The target is a type II toxin-antitoxin system VapC family toxin from Thermophilibacter mediterraneus.

Target sequence: MSVPLKLFVDTNVWLDYYLDRGSRHDQAARIVISAAGESVALYVTEGVLKDFFFLFRMTLKDLRRADGDEVDSSVAASIDEAAWACLNNIMHLALVVPMGTAEVWEAFSLRRGHGDFEGDLLIAAARRAGVDYLVTSDQTLIARSPVPCLDVADVPLT

Starting sequence of the 71-residue minibinder: MHLKKMIIRLFFAFANEKGIKLSFDEEKAISEEFLKMNLTEKEIVEELKKLLSNEEDKKTAEKMLNAVIKN

Folding the sequences together gives this model.
Amino acid sequence: MSVPLKLFVDTNVWLDYYLDRGSRHDQAARIVISAAGESVALYVTEGVLKDFFFLFRMTLKDLRRADGDEVDSSVAASIDEAAWACLNNIMHLALVVPMGTAEVWEAFSLRRGHGDFEGDLLIAAARRAGVDYLVTSDQTLIARSPVPCLDVADVPLT
Amino acid sequence: MHLKKMIIRLFFAFANEKGIKLSFDEEKAISEEFLKMNLTEKEIVEELKKLLSNEEDKKTAEKMLNAVIKN
Repeated sequence: MSVPLKLFVDTNVWLDYYLDRGSRHDQAARIVISAAGESVALYVTEGVLKDFFFLFRMTLKDLRRADGDEVDSSVAASIDEAAWACLNNIMHLALVVPMGTAEVWEAFSLRRGHGDFEGDLLIAAARRAGVDYLVTSDQTLIARSPVPCLDVADVPLT
Repeated sequence: MHLKKMIIRLFFAFANEKGIKLSFDEEKAISEEFLKMNLTEKEIVEELKKLLSNEEDKKTAEKMLNAVIKN
């Protein structure tokens, strides 16, 4: 058995997958399929999960309001149910990278180069997990990351 | 068409949470079959509910999926 490819997966990739956001969904699905077949090991932080929960719910509420529909408490509870189901699914696909004081201070040390605290925390997590790639659709992070960082489409899956 | 795929994806996340263990290939096969049937979003929800055995789970899934469907 070959050693699995280790990927840290950013929030936007999970959102593309679960919200089925066009061609970006298909790209994200390649990674999810590979993880299910165990050729790939996926990693997240609790921050990625927290951001996913917030952004997933906000996106669905915004879509409903854009259609002229009301987001009452019953609809909000149903959207929460979907969000919890997605989080449960992610927890069966990915390992959570523990983040502590050392990783936060590492993000501070990255400030000069990149300067986005959220992105710098992802870099710190990717280093702690010893991943092969940090995977994101954030082109600034891809361009500036000191760790190998790829767009979803460029991930070398076999 | 993406709304139908999203509904099916969210259903499988729910089903997995409820202990229904489908392989990726099984999920893909079911998804492709439903998309091929040219069903409406509401019809897809009705077909997906049949995969659940618990009536409370069926009601929860229906409410959840209908919250993301346009009227």

All structures here, and all judgments of whether a mutation helps, harms or preserves binding, are computed rather than measured.

The first variant changes M to I at position 6, in the binder's first helix, where the methionine rests against the target's L19 and L60. The mutation is predicted to weaken binding, so the starting design remains the running best. The variant cannot be placed on the target with confidence. Both side chains are nonpolar, which suggests a problem of shape: isoleucine branches near the backbone and may not reach the leucines as flexible methionine does.

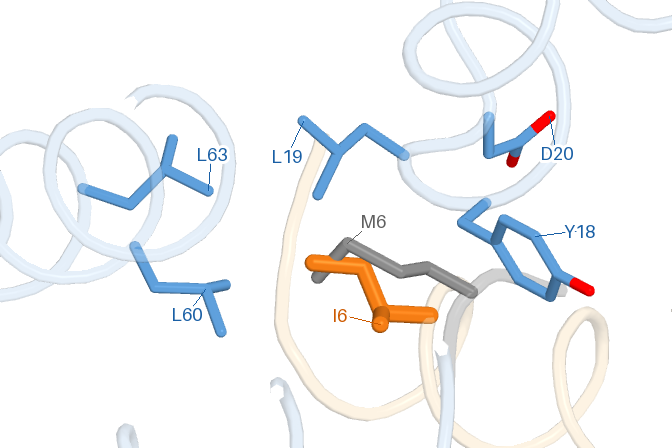
M to I at position 6 near the target's L19, L60 and L63, with the old side chain gray, the new one orange and target residues blue. Each close-up shows one of several predicted models, with close polar atoms joined by dashes; the text goes by what most predictions agree on, which may be fewer bonds.

Next comes D to E at position 25, in the binder's second helix, where the aspartate has no consistent partner on the target. The variant ranks about level with the running best and is not kept. Glutamate finds no partner either, so carrying the same charge on a slightly longer side chain seems to matter little here.

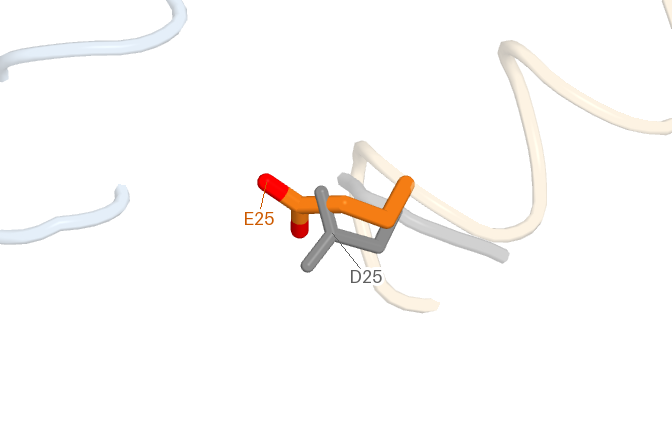
D to E at position 25, with no target residue close enough to draw.

Back in the first helix, L to Q at position 10 replaces a leucine that sits against the target's F56. This variant comes out far behind in the prediction, and no reliable bound arrangement emerges. Leucine offers the aromatic ring a substantial nonpolar surface. Glutamine's amide would have to shed water to sit in the same place, probably without gaining hydrogen bonds in return.

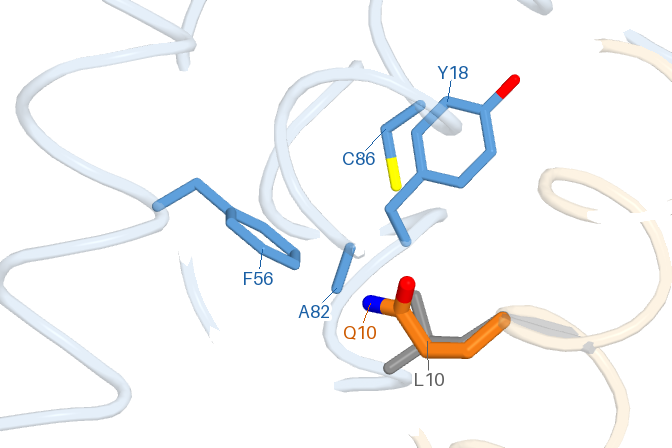
L to Q at position 10, with the variant laid onto the earlier design's pose beside the target's Y18, F56, A82 and C86.

The mutation K to R at position 5, also in the first helix, alters a lysine that lies against the target's D20. It is predicted to strengthen binding greatly, and the variant becomes the running best, so R5 is carried forward.

The arginine still touches D20 and now forms salt bridges with the target's D20 and D26. Its broad, positively charged guanidinium group can donate hydrogen bonds in several directions, which likely suits this acidic patch better than lysine's compact amine. Nearby, the binder's M1 settles against the target's L19, and the binder's H2 gains a backbone-to-backbone hydrogen bond with D20. The binder's R9 trades its earlier hydrogen bond with the target's Y17 for one to that residue's backbone.

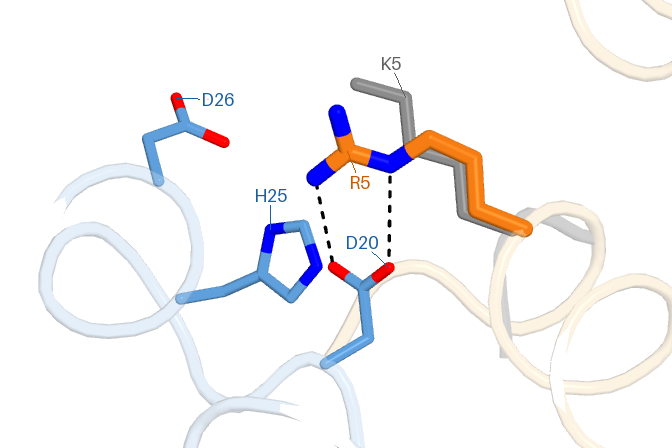
K to R at position 5, shown with the target's D20, H25 and D26.

On this new background, L to A at position 10 changes the binder leucine that meets the target's F56. The variant ranks far lower, and its position on the target is uncertain. Alanine is nonpolar, but its methyl group probably leaves empty much of the space that leucine fills. Together with the glutamine result, this suggests that the site needs both bulk and a hydrocarbon surface.

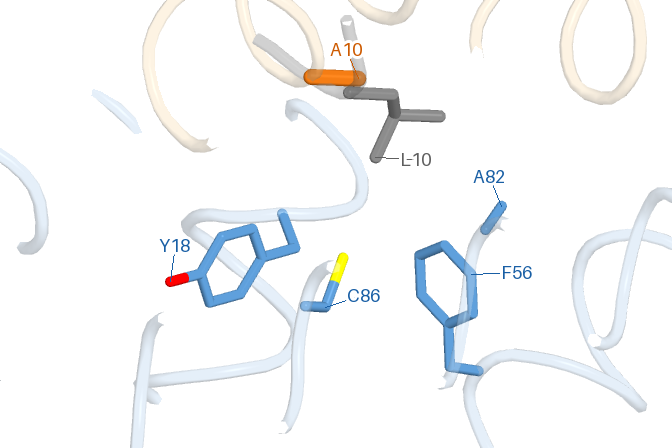
L to A at position 10, among the target's Y18, F56, A82 and C86.

Farther along the first helix, E to L at position 17 replaces a glutamate that touches the target's A85 and N88 and lies near the like charge of its E81. The prediction puts this variant far behind.

Leucine keeps the contacts with A85 and N88 and removes the apparent repulsion. Elsewhere, though, the binder's M1 leaves the target's L63, and the binder's H2 and A13 lose their backbone hydrogen bonds to the target's D20 and N89, respectively. The local contacts do not explain the result, but it shows that removing a like charge is no guarantee of a gain.

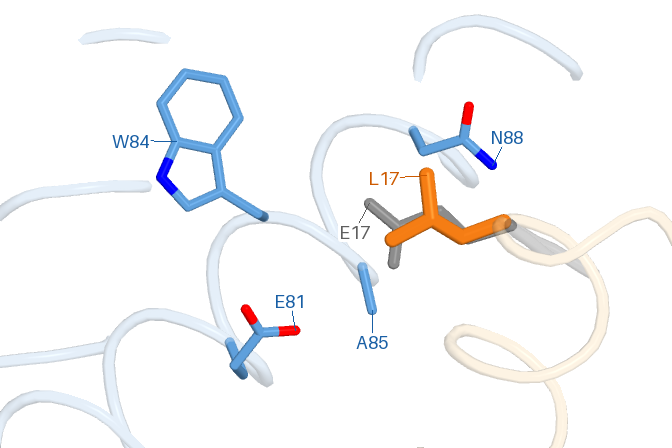
E to L at position 17, beside the target's E81, W84, A85 and N88.

In the binder's third helix, K to A at position 49 shortens a lysine that makes no lasting contact with the target. Predicted binding is essentially unchanged, and the running best keeps its lysine. Alanine also stays out of the interface. The backbone hydrogen bond from the binder's A13 to the target's N89 disappears here too, apparently at little cost.

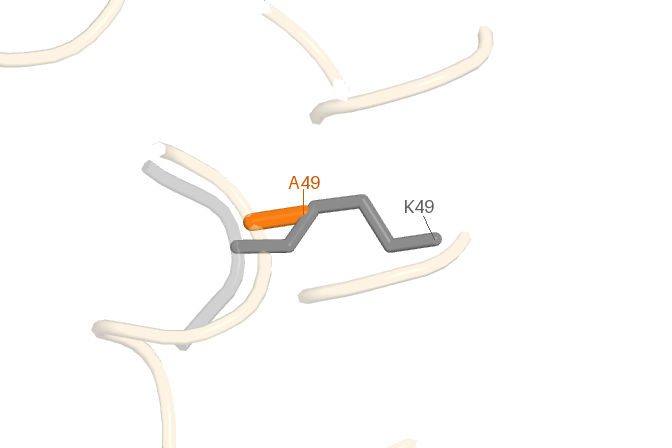
K to A at position 49, with no target residue within drawing range.

The next variant carries M to T at position 64, in the binder's fourth helix, where methionine lies across the target's E81 and A82. It is predicted to weaken binding sharply. Threonine touches the same residues, yet the binder's F14 loses contact with E81, its M1 leaves the target's L19, and its R9 no longer bonds to the backbone of the target's Y17. A short, branched side chain may seat this helix differently, with effects that spread across the interface.

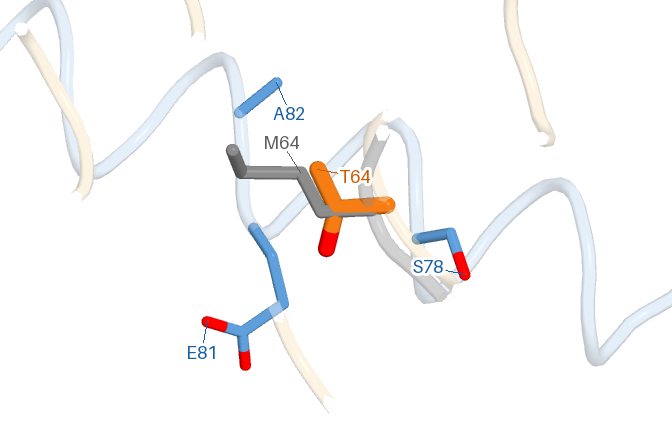
M to T at position 64, near the target's S78, E81 and A82.

With F to Y at position 24, a hydroxyl is added to a ring in the binder's second helix. In the running best, that ring nestles among the target's V32, I33, A36 and L93. The variant ranks far lower.

Tyrosine retains I33 but otherwise changes neighbors, touching the target's Y17 and A29 and hydrogen bonding to its H25. The binder's M1 and R9 also lose their links to the target's L19 and Y17 backbone. The hydroxyl probably fits poorly in the nonpolar patch and draws the ring toward a polar partner, and the new hydrogen bond does not seem to repay the lost packing.

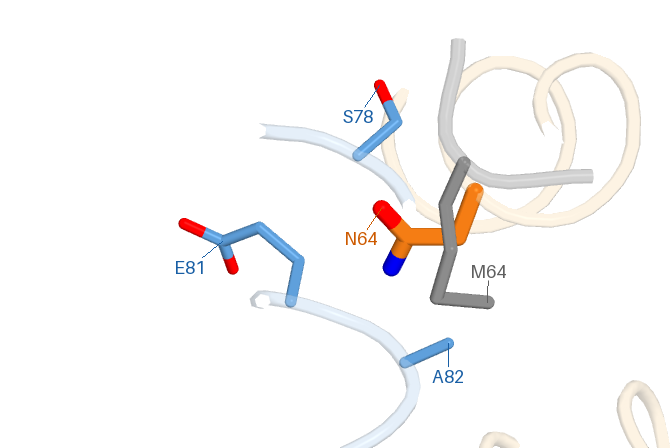
M to N at position 64, shown with the target's S78, E81 and A82.

The first helix is the site of F to V at position 14, where the binder's phenylalanine leans on the target's E81.That variant is taken up below, after M to N at position 64, which in order of testing falls between the threonine and tyrosine variants. Asparagine replaces the binder methionine that covers the target's E81 and A82, and it comes out far behind in the prediction, with no dependable placement on the target. Being shorter and polar, it is probably a poor stand-in for methionine's long nonpolar chain. Neither N64 nor Y24 is carried forward.

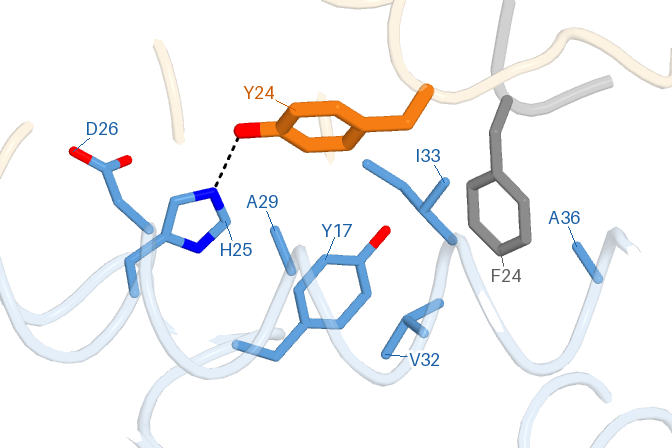
F to Y at position 24, among the target's Y17, H25, A29, V32, I33 and A36.

As for F to V at position 14, exchanging the ring beside the target's E81 is predicted to weaken binding greatly. Valine only grazes the target's A85. In the fourth helix, the binder's K63 gains a salt bridge with E81 and its A67 meets the target's S78, while the binder's E17 is no longer close to E81. However, the binder's R9 loses a salt bridge with the target's D20, and its A13 loses the hydrogen bond to the target's N89. The large ring may act as a spacer that sets how these helices meet the target.

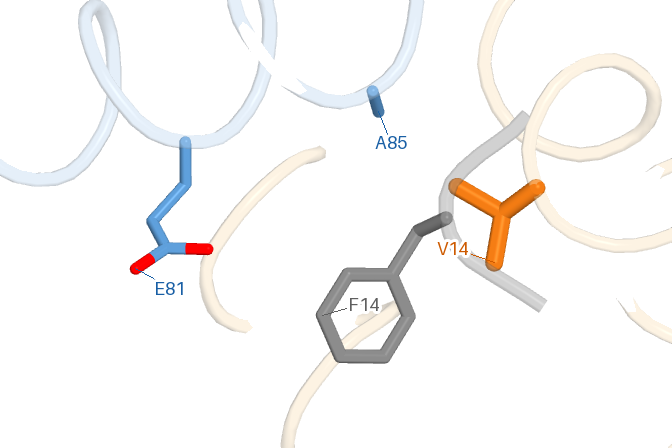
F to V at position 14, beside the target's E81 and A85.

Next is I to L at position 7, a first-helix residue with no regular contact with the target. This variant comes out ahead in the prediction and becomes the running best, carrying both R5 and L7. Leucine does not engage the target either, so the contacts do not explain the gain. It generally favors helices more than isoleucine does, and it might steady the first helix or fit better within the binder's own fold.

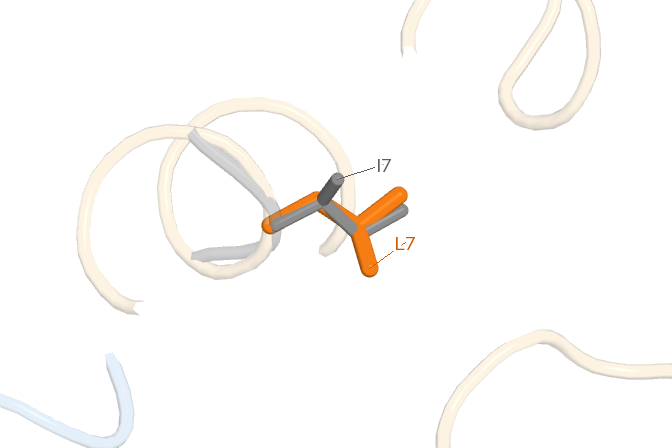
I to L at position 7, with no target residue near enough to show.

Toward the end of the fourth helix, V to W at position 68 replaces a valine that touches the target's L60. The variant ranks far lower than the new running best, and the prediction cannot settle on how it docks. Tryptophan is largely nonpolar but much bigger than valine, so crowding is a likely cause.

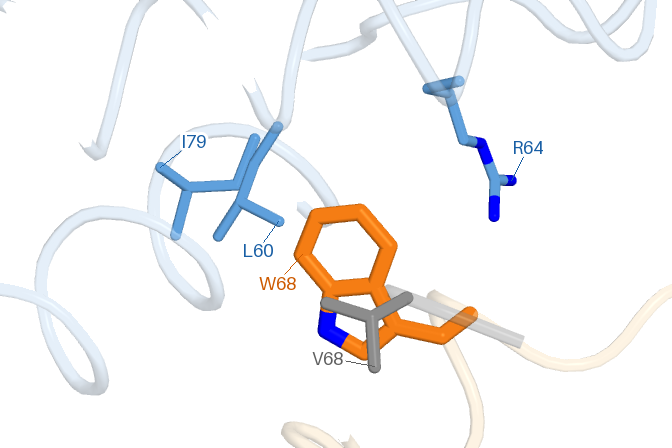
V to W at position 68, near the target's L60, R64 and I79.

In the loop at the binder's N-terminus, H to I at position 2 changes a histidine that rests on the target's D20 and shares a backbone-to-backbone hydrogen bond with it. Binding is predicted to weaken substantially, and there is no trustworthy bound structure to inspect. Isoleucine has the same backbone groups, but its branching may disfavor the loop shape that aligns them. Its hydrocarbon side chain may also be a poor neighbor for aspartate.

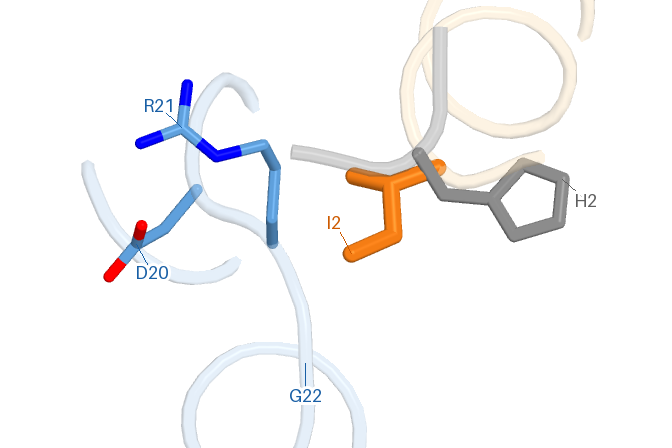
H to I at position 2, beside the target's D20, R21 and G22.

The mutation M to I at position 64 puts a different nonpolar residue in place of the binder methionine that spans the target's E81 and A82. It lands far behind in the prediction.

Isoleucine keeps those neighbors and adds the target's A85. The binder's R9 gains a hydrogen bond to the target's Y17, and the binder's A13 and F24 reach the target's Y18 and A29. At the binder's N-terminus, though, M1 comes away from the target's L19 and L63, and H2 no longer rests on the target's D20. Nonpolar character alone seems insufficient at position 64, where methionine's length and flexibility may let the whole interface sit properly.

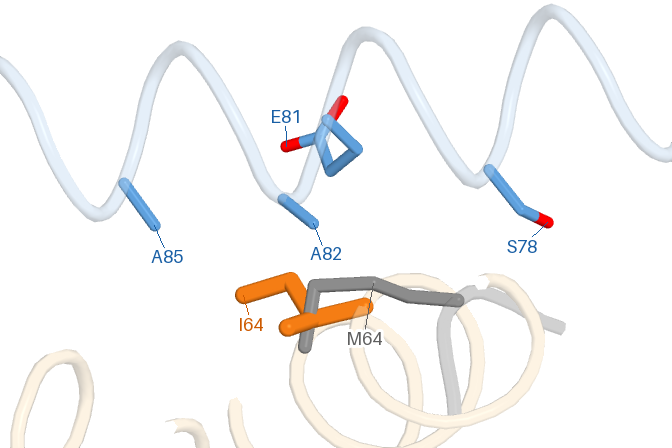
M to I at position 64, among the target's S78, E81, A82 and A85.

In the first helix, A to G at position 13 removes a methyl group that sits against the target's A85. The variant ranks far lower, and the binder shifts on the target. Glycine only brushes the target's A85, N88 and N89. The binder's M6, R9 and L10 find new partners in the target's Y18, N89 and A85, respectively, but M1 leaves the target's L19 and L63 and H2 loses its hydrogen bond to D20. Alanine probably helps fix the helix's position, and glycine may also make the helix less stable.

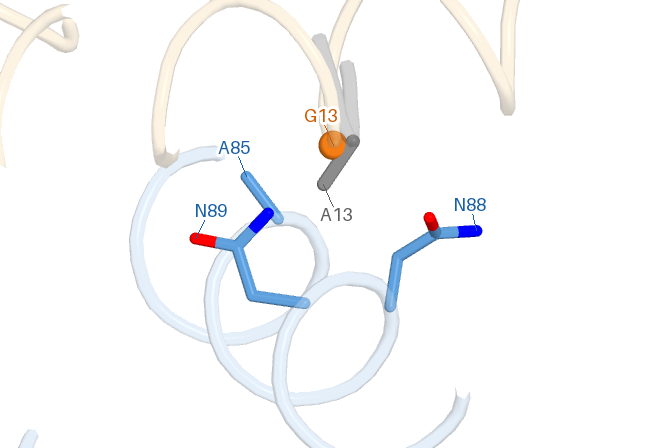
A to G at position 13, with the old binder laid onto the new pose near the target's A85, N88 and N89.

The same exchange in the fourth helix, A to G at position 67, affects an alanine whose backbone hydrogen bonds to the target's R64. Predicted binding holds about steady, and the running best keeps A67. Glycine preserves the hydrogen bond, which needs no side chain from the binder and likely accounts for the tolerance. The binder's M1 and F14 lose touch with the target's L63 and E81, so a lost contact does not always mean a lower rank.

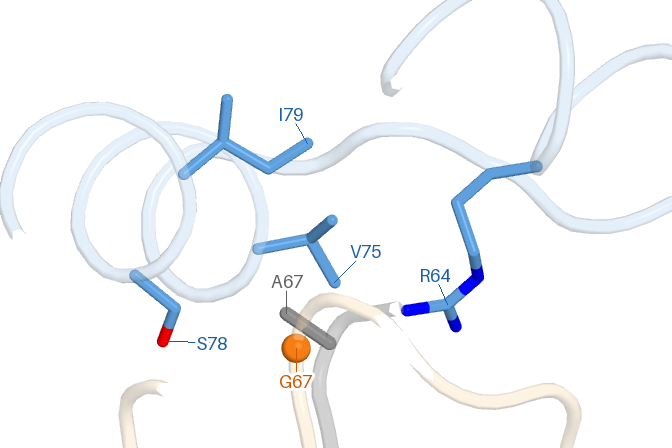
A to G at position 67, shown with the target's R64, V75, S78 and I79.

A turn earlier in that helix, K to R at position 63 replaces a lysine that only skims the target's S78. The variant ranks about the same and is not adopted. Arginine makes the same glancing contact. Unlike the arginine at position 5, it forms no salt bridge, which may be why the exchange brings no gain here.

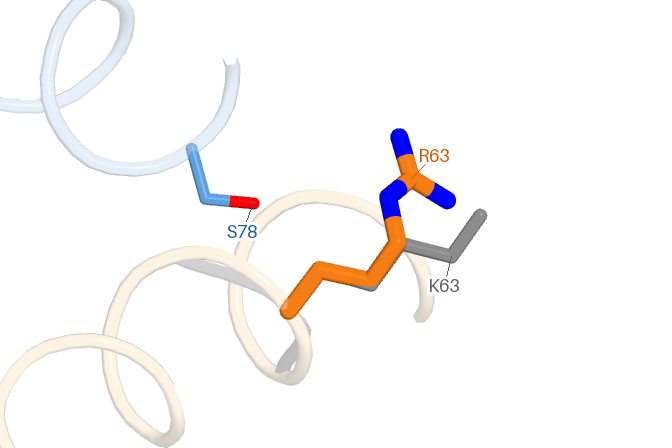
K to R at position 63, beside the target's S78.

With M to S at position 64, a small polar residue replaces the binder methionine lying over the target's E81 and A82. The mutation is predicted to weaken binding greatly, and the bound arrangement becomes uncertain. Like threonine, asparagine and isoleucine, serine lacks the long, flexible nonpolar chain that this site appears to need.

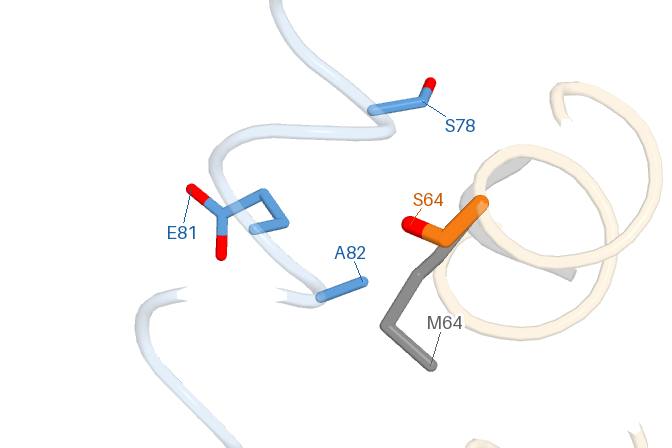
M to S at position 64, near the target's S78, E81 and A82.

The best design overall combines K to R at position 5 with I to L at position 7. It ranks far higher than the starting design, and its interface is predicted with confidence.

Final sequence: MHLKRMLIRLFFAFANEKGIKLSFDEEKAISEEFLKMNLTEKEIVEELKKLLSNEEDKKTAEKMLNAVIKN

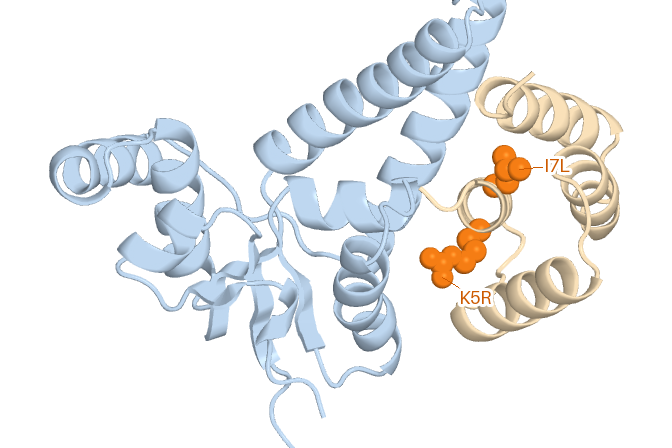
The whole final complex, with the target pale blue, the binder pale orange and the changed side chains, R5 and L7, as orange spheres.

Against this target, the predictions favor a binder that pairs positive charge at the target's D20 and D26 with closely fitted nonpolar packing. Arginine at binder position 5 reaches both aspartates, supported by R9 at D20 and by the backbone of H2. The first helix also prefers flexible M6 against the target's L19 and L60, bulky nonpolar L10 against its F56, small A13 against its A85 and aromatic F14 against its E81. Glutamate is favored over leucine at position 17 despite the nearby like charge, and leucine over isoleucine at position 7, away from the interface.

Beyond that helix, the predictions favor a ring without a hydroxyl at position 24 for the patch around the target's I33, methionine at position 64 over the target's E81 and A82, and a compact valine at position 68 beside its L60. Binder positions 25, 49, 63 and 67 tolerate the mutations tried. The changes to avoid are shrinking the packing residues or making them polar, putting side chains that branch near the backbone at positions 2, 6, 14 or 64, and placing a large ring at position 68.